Side-chain replacements in a minibinder against a DUF2538 protein

The target is a DUF2538 domain-containing protein from Bacillaceae.

Target sequence: MYFISLEHEKNYGILMNYFKNEHQDYLRACYVAAIPKIFNRIDFSEHLNGPFDWYFKKENSKLVYSLNDGEGTNYLVDLGLHFWSGDNPFNLNNALFAWRNNGEYFKVLEQICTI

Starting minibinder sequence: SKKTLKELLKEFLSGKGEDQEEILEQLNEQFNEILYKAARGKASKEEVKEAVEIMRAVFEEIEKQQ

Here is the predicted structure of the unmutated complex.
């Protein structure tokens, strides 16, 4: 399995152990949510139903806005949400342009499609 | 009838002028249809693998173009 870093892999282990759910939806969502820039948004002090619960809370609007970091992190979140909810739109064209200097993020797209 | 991902890739790689943005929009639409099916377990492994390989070729071309 491809990970962008050792921290990404470590975080994936944390999420998989937290949810203890090997359903394909959890595998794919946890894989993306484990990416360090995304993982740091997760609030483990509350009960979590999924790895993107933080995204949908109104009090977290500043955290969601911070994903627009010029490196395409917001498109990684959109990708993870697409596989988690099934209805979240993912703009591939915008993602590819944002990721053109971060080929590691395209490899995340490739990996999630194999899960 | 819509063009296939393979046909769109061929057109994209040929570098035919002012059509590049429209070709990318069609690639985006076709790939998102496959992603949507994949998220629901309704895409074959072969369909997903082919789509991913085609999008890798598109991404590599975008990297070349900067």
């Amino acid at each position: 399995m491809y990970f962008i870093s050792l921290e990404h892999e470590k975080n994936y282990g944390i999420l998989m152990n937290y949810f203890k759910n090997e359903h394909q939806d959890y595998l794919r969502a946890c894989y993306v949510a484990a990416i360090p820039k995304i993982f740091n948004r997760i609030d483990f002090s509350e009960h979590l139903n999924g790895p993107f619960d933080w995204y949908f809370k109104k009090e977290n609007s500043k955290l969601v806005y911070s994903l627009n970091d010029g490196e395409g992190t917001n498109y990684l979140v959109d990708l993870g949400l697409h596989f988690w909810s099934g209805d979240n739109p993912f703009n591939l064209n915008n993602a590819l342009f944002a990721w053109r200097n971060n080929g590691e993020y395209f490899k995340v797209l490739e990996q999630i499609c194999t899960i | 009838s819509k063009k296939t991902l393979k046909e769109l890739l061929k057109e994209f790689l040929s570098g035919k002028g002012e059509d590049q943005e429209e070709i990318l929009e069609q690639l985006n639409e076709q790939f998102n249809e496959i992603l949507y099916k994949a998220a629901r377990g309704k895409a074959s492994k072969e369909e997903v693998k082919e789509a991913v390989e085609i999008m890798r070729a598109v991404f590599e071309e975008i990297e070349k173009q900067q």

Every structure and change in binding described here is computed, not measured.

Q: The binder's A39, in helix 2, rests against target F83 and hydrogen-bonds through its backbone to target R28. Is A39->K a predicted upgrade over the starting design?

A: No, it's a downgrade, so the starting design remains the current lead. Lysine forms a salt bridge with target D25, bonds to the backbone of target F83 and touches target F83 and G86. However, binder residues 38 and 39 lose their bonds to target R28, and binder L35 leaves target F90, which may outweigh the gains.

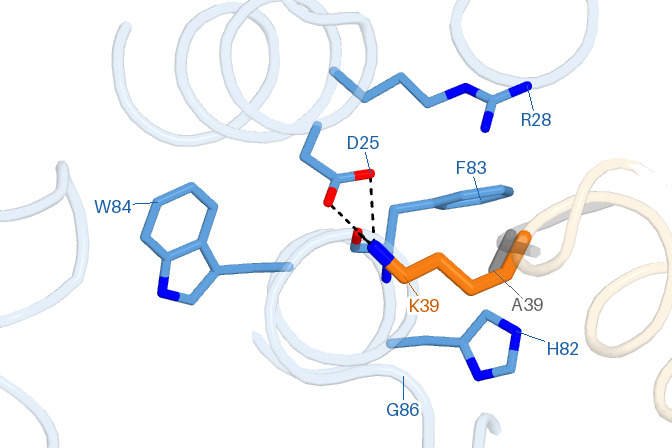
A39->K near target D25, R28 and F83, with the old side chain gray, the new one orange and target residues blue. In every panel, a dashed line is a polar contact in that particular model; some don't hold up in repeat predictions, and the text doesn't count them.

Q: Binder V52, in helix 3, sits against target E110 and C113. Does V52->N raise, lower or preserve predicted binding?

A: It lowers it sharply. Asparagine bonds to the backbone of target E110 but loses target C113. A polar amide is probably a poor substitute for hydrophobic packing here.

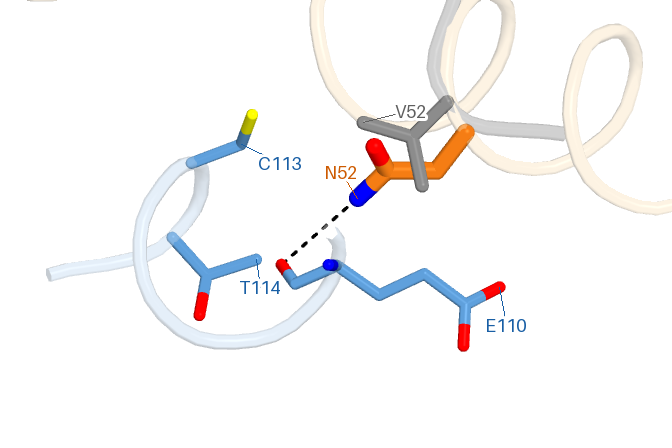
V52->N beside target E110, C113 and T114.

Q: Binder L35 touches target F83 and F90, binder A38 bonds through its backbone to target R28, and binder R56 lies against target F106 and pairs with target E110. What is the expected affinity change for L35->K, A38->Y and R56->T together?

A: A large decrease. No reliable bound arrangement emerges, so contacts cannot single out a cause. Burying a charge and removing a salt bridge are both plausible costs.

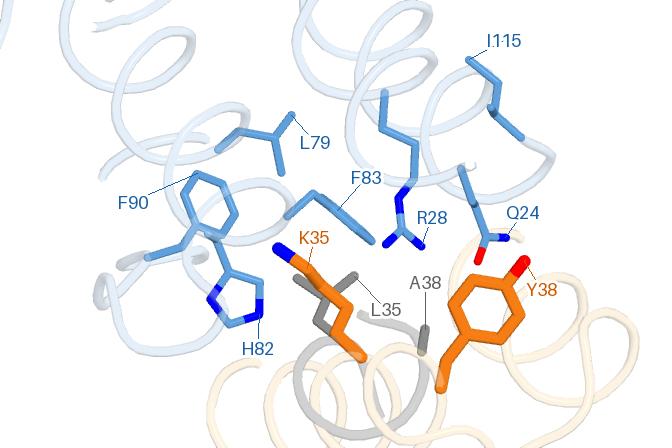
L35->K and A38->Y, overlaid on the earlier design's pose, near target R28, F83 and F90.

Q: Binder N32, in helix 2, hydrogen-bonds to the backbone of target F90. Should I prioritize N32->F when choosing binders to make?

A: No, deprioritize it; predicted binding falls. The ring meets target H82, as does the backbone of binder L35, but the bond to target F90 is gone. That polar link seems worth more than the added packing.

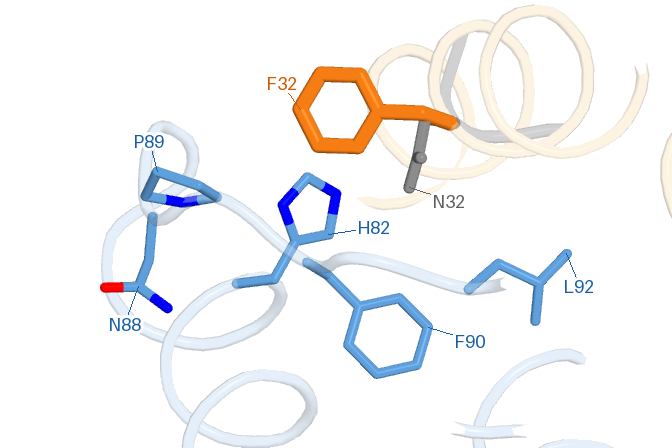
N32->F near target H82 and F90.

Q: Binder L35, in helix 2, nestles against target F83 and F90. If the current lead acquires L35->E, which way would modelled binding move?

A: Most likely far downward. The variant cannot be placed on the target with confidence. A carboxylate is costly to strip of water, and these aromatic rings probably offer little in return.

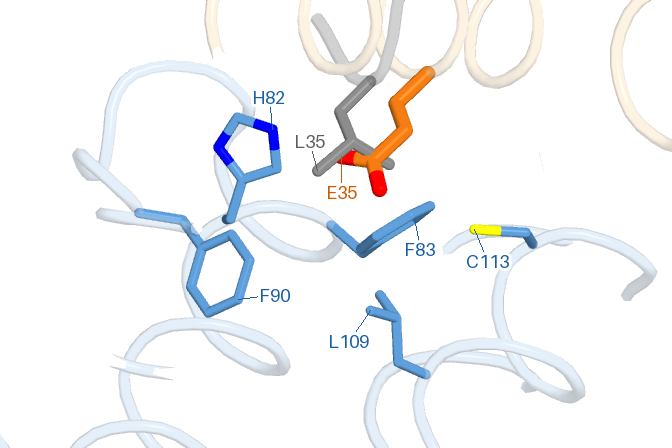
L35->E among target H82, F83 and F90.

Q: Binder A38, in helix 2, offers its backbone to target R28. Is the A38->E variant predicted to be a better, worse or equivalent binder?

A: A worse binder. Glutamate forms a salt bridge with target R28 and touches target F83, and binder L35 gains a bond to target H82. The backbone bonds from binder residues 38 and 39 to target R28 disappear, and the charge pair may not repay that loss.

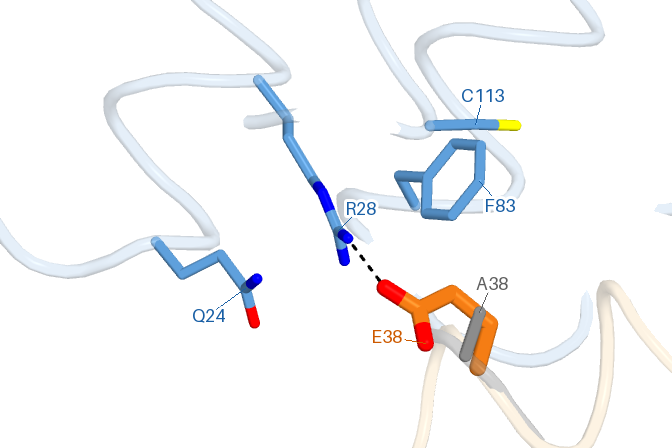
A38->E beside target R28 and F83.

Q: Binder M55, in helix 3, leans on target L92. Is M55->F an upgrade for predicted binding?

A: No, it's a downgrade. Phenylalanine keeps target L92 and adds target F106, with further gains elsewhere, so the contacts don't explain the result. A rigid ring may simply fit less comfortably.

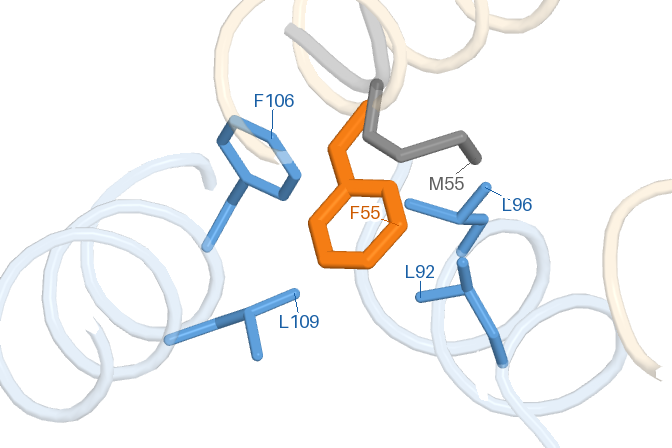
M55->F among target L92, L96 and F106.

Q: Binder N28, in helix 2, presses against target L92 and N93 and bonds to their backbone. Does N28->G raise, lower or preserve computed binding?

A: It raises it, and this variant becomes the current lead. Glycine only grazes those residues, so the contacts offer no direct explanation. Perhaps removing the side chain relieves crowding against the target backbone.

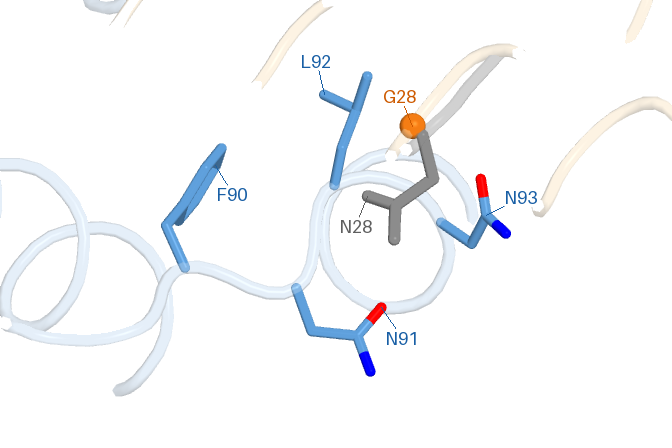
N28->G opposite target L92 and N93.

Q: In the current lead, binder A38 only brushes target R28 and F83. What is the expected affinity change for A38->I?

A: An increase, so I38 joins G28 in the current lead. Isoleucine fits against target F83 and C113 and makes a backbone bond to target R28, although binder F31 loses target L109. This spot appears to welcome hydrophobic bulk, which neither alanine nor the earlier glutamate supplies well.

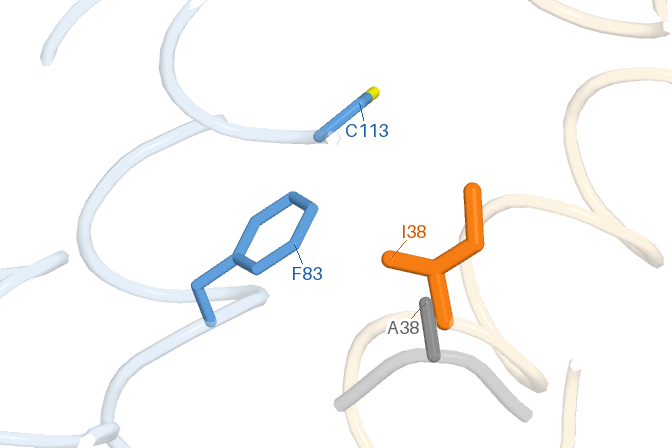
A38->I beside target F83 and C113.

Q: Binder L24, in helix 2, touches target N93 and bonds to it through its own backbone. Should I prioritize L24->A?

A: No; predicted binding falls. Alanine keeps the hydrogen bond but loses the packing, suggesting that leucine's reach matters.

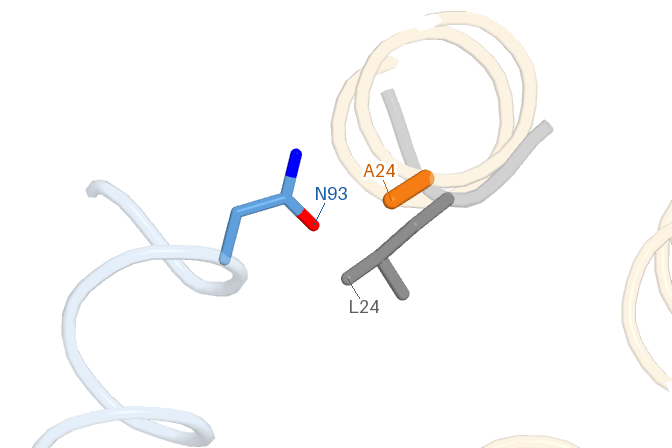
L24->A next to target N93.

Q: Binder R40 touches target G86 and bonds to its backbone, binder F59 sits among target L96, W99, R100, G103 and F106, and binder E63 meets target R100. With R40->Y, F59->Y and E63->W, which way would modelled binding move?

A: Downward, most likely. Binder Y40 touches target G86 without the bond, binder Y59 bonds to the backbone of target W99, and binder W63 spans target R100 and N101. Binder L24 and I62 gain target F97, but binder I62 and Q66 lose target R100. Those lost links may matter, though no single replacement can be blamed.

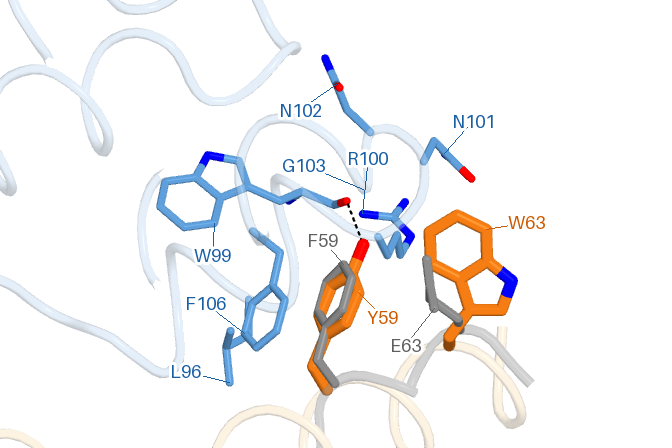
F59->Y and E63->W near target W99, R100 and N101.

Q: Binder F59, in helix 3, fills the pocket lined by target L96, W99, R100, G103 and F106. Does F59->L give a better, worse or equivalent binder in the prediction?

A: A much worse binder. Leucine reaches only target L96 and F106, and binder I62 loses target L96. Hydrophobicity alone seems insufficient for a pocket that can hold a broad aromatic ring.

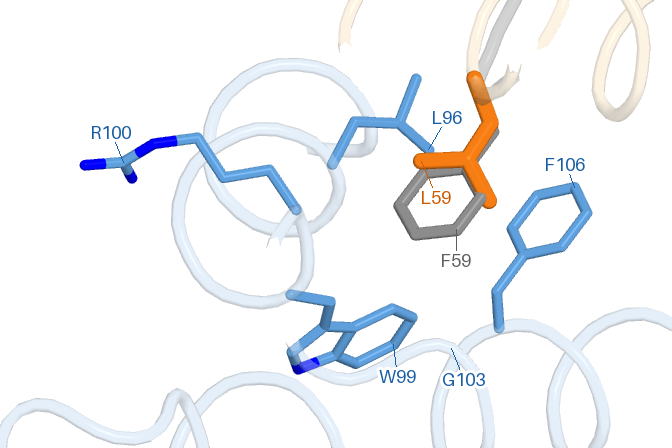
F59->L among target L96, W99, R100 and F106.

Q: Binder M55 now contacts target L92 and F106. Is M55->V a predicted upgrade over the current lead?

A: No, it's a sideways move, and the current lead stands. Valine meets target F106, L109 and E110. Binder L24 and F31 gain packing while binder V48 and V52 lose target C113, so gains and losses may cancel.

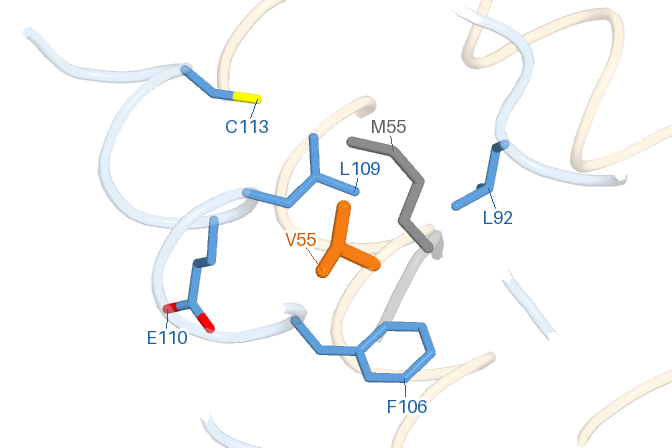
M55->V near target L92, F106 and L109.

Q: Binder L35 touches target F90 and L92, binder M55 touches target L92 and F106, and binder R56 meets target F106 and pairs with target E110. Do L35->Y, M55->Y and R56->E together raise, lower or preserve predicted binding?

A: They lower it greatly, leaving no dependable model of the complex. The tyrosines could crowd the interface and the glutamate could repel target E110, but these effects cannot be separated.

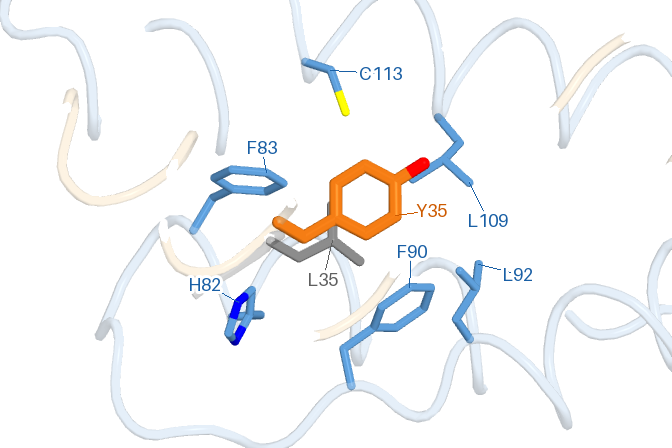
L35->Y among target F83, F90 and L92.

Q: Binder E25 skims target N93, binder L35 rests on target F90 and L92, and binder R56 engages target F106 and E110. What is the expected affinity change for E25->D, L35->A and R56->P?

A: A steep decrease, with the binder's placement uncertain. Alanine may leave a cavity, while proline removes the salt bridge and could distort helix 3. Each replacement's share is unknown.

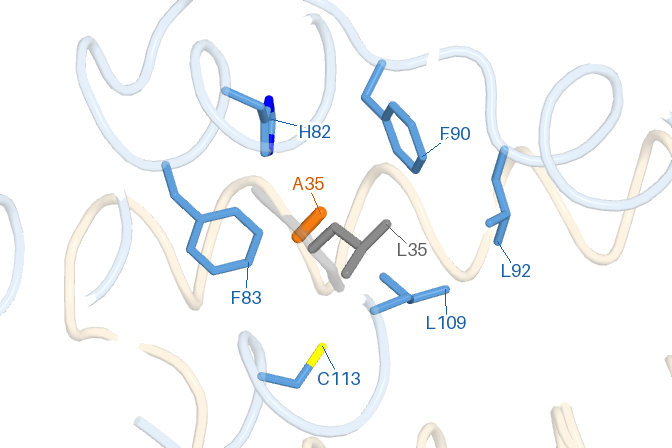
L35->A, overlaid on the earlier design's pose, near target F83, F90 and L92.

Q: Binder D19, in helix 2, has no consistent target contact, binder V52 touches target E110 and C113, and binder M55 touches target L92 and F106. Should I prioritize a variant with D19->E, V52->L and M55->V?

A: Yes; predicted binding rises, and all three enter the current lead. Binder E19 still has no regular partner, binder L52 keeps target E110 and C113, and binder V55 meets target L92, L96 and F106. Binder F31 and L35 gain packing, while binder L24 and A39 lose backbone bonds. Since M55->V alone is neutral, a longer residue at 52 may complement a shorter one at 55, but this variant cannot establish that.

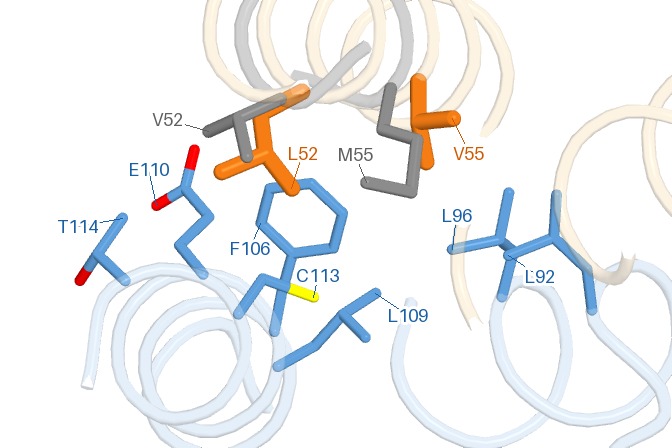
V52->L and M55->V near target L92, F106, E110 and C113.

Q: Binder F59 still lies among target L96, W99, R100, G103 and F106. If the current lead acquires F59->Y alone, which way would modelled binding move?

A: Probably nowhere, so F59 stays. Tyrosine keeps the same packing and bonds to the backbone of target W99 and G103. Binder V58 gains target L96 as binder E63 loses target R100. The ring seems to be what counts, with the new bonds perhaps just paying for burial of the hydroxyl.

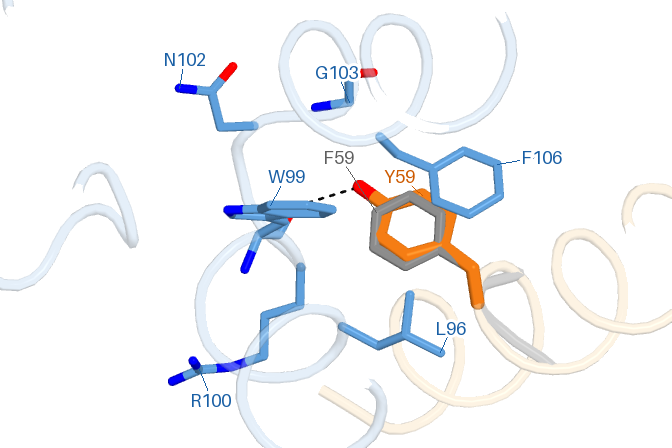
F59->Y among target W99, G103 and F106.

Q: In helix 2, binder E21 and Y36 lightly brush target N93 and H82 respectively, and binder A39 rests on target F83. Do E21->M, Y36->S and A39->K make a better, worse or equivalent binder?

A: An equivalent one, by prediction, and none is kept. Binder M21 finds no lasting contact, and binder S36 hardly reaches target H82. Binder K39 engages target D25, F83 and G86, with no net benefit to the combination.

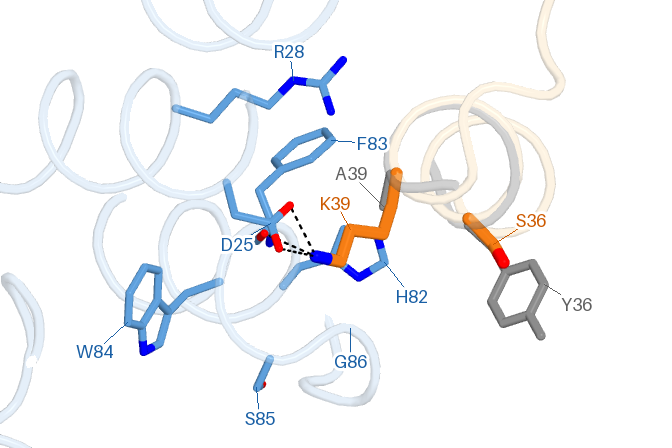
Y36->S and A39->K near target D25, H82 and F83.

Q: Binder A39 touches target F83 but no longer bonds to target R28. Is A39->K alone a predicted upgrade over the current lead?

A: No, it's a sideways move, so A39 stays. Lysine again pairs with target D25, bonds to the backbone of target F83 and touches target F83 and G86. These contacts seem to add little. The same replacement may hurt the starting design because there it costs backbone bonds to target R28.

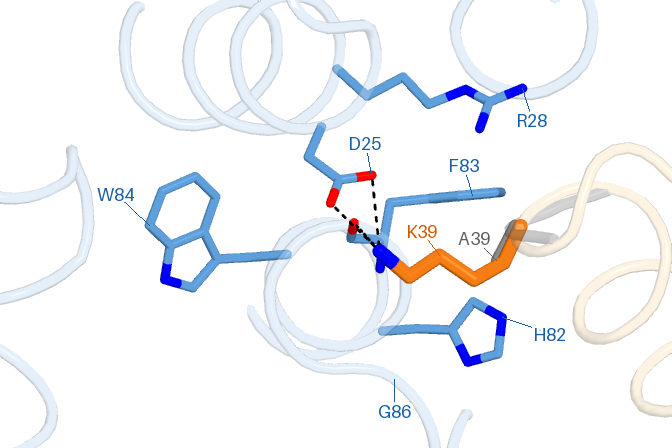
A39->K beside target D25, F83 and G86.

The best design overall carries D19->E, N28->G, A38->I, V52->L and M55->V. It is predicted to bind far better than the start, with a confidently modelled interface.

Final sequence: SKKTLKELLKEFLSGKGEEQEEILEQLGEQFNEILYKIARGKASKEEVKEALEIVRAVFEEIEKQQ

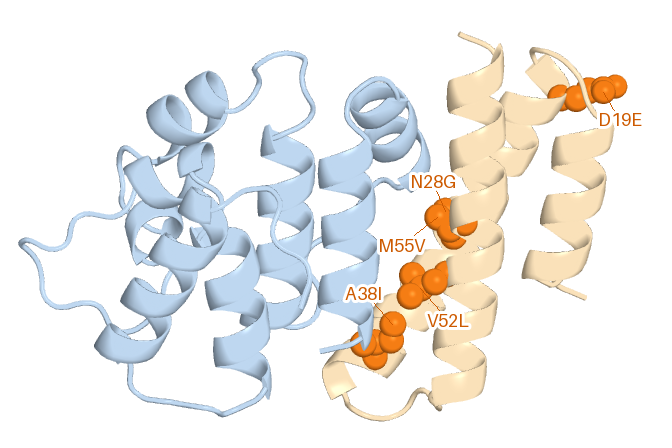
The final complex, with the target pale blue, the binder pale orange and side chains that differ from the start as orange spheres.

Against this target, the predictions favor a closely fitted hydrophobic face on binder helices 2 and 3. On helix 2, that means leucine at 35 against target F83 and F90, isoleucine at 38 against target F83 and C113, and leucine at 24. They also favor tiny glycine at binder position 28, and asparagine at 32 to bond with the target backbone.

On helix 3, they favor an aromatic ring at 59, either phenylalanine or tyrosine, in the pocket around target W99 and F106. Aliphatic residues suit binder positions 52 and 55, with leucine and valine in the best design. Binder R56 keeps its salt bridge to target E110, though its value is never tested alone.

The predictions argue against charge at binder position 35, glutamate at 38, asparagine at 52, phenylalanine at 32 or 55, and smaller side chains at 24 or 59. Added salt bridges from binder positions 38 and 39 bring no predicted gain, so fit appears to matter more here than extra polar contacts.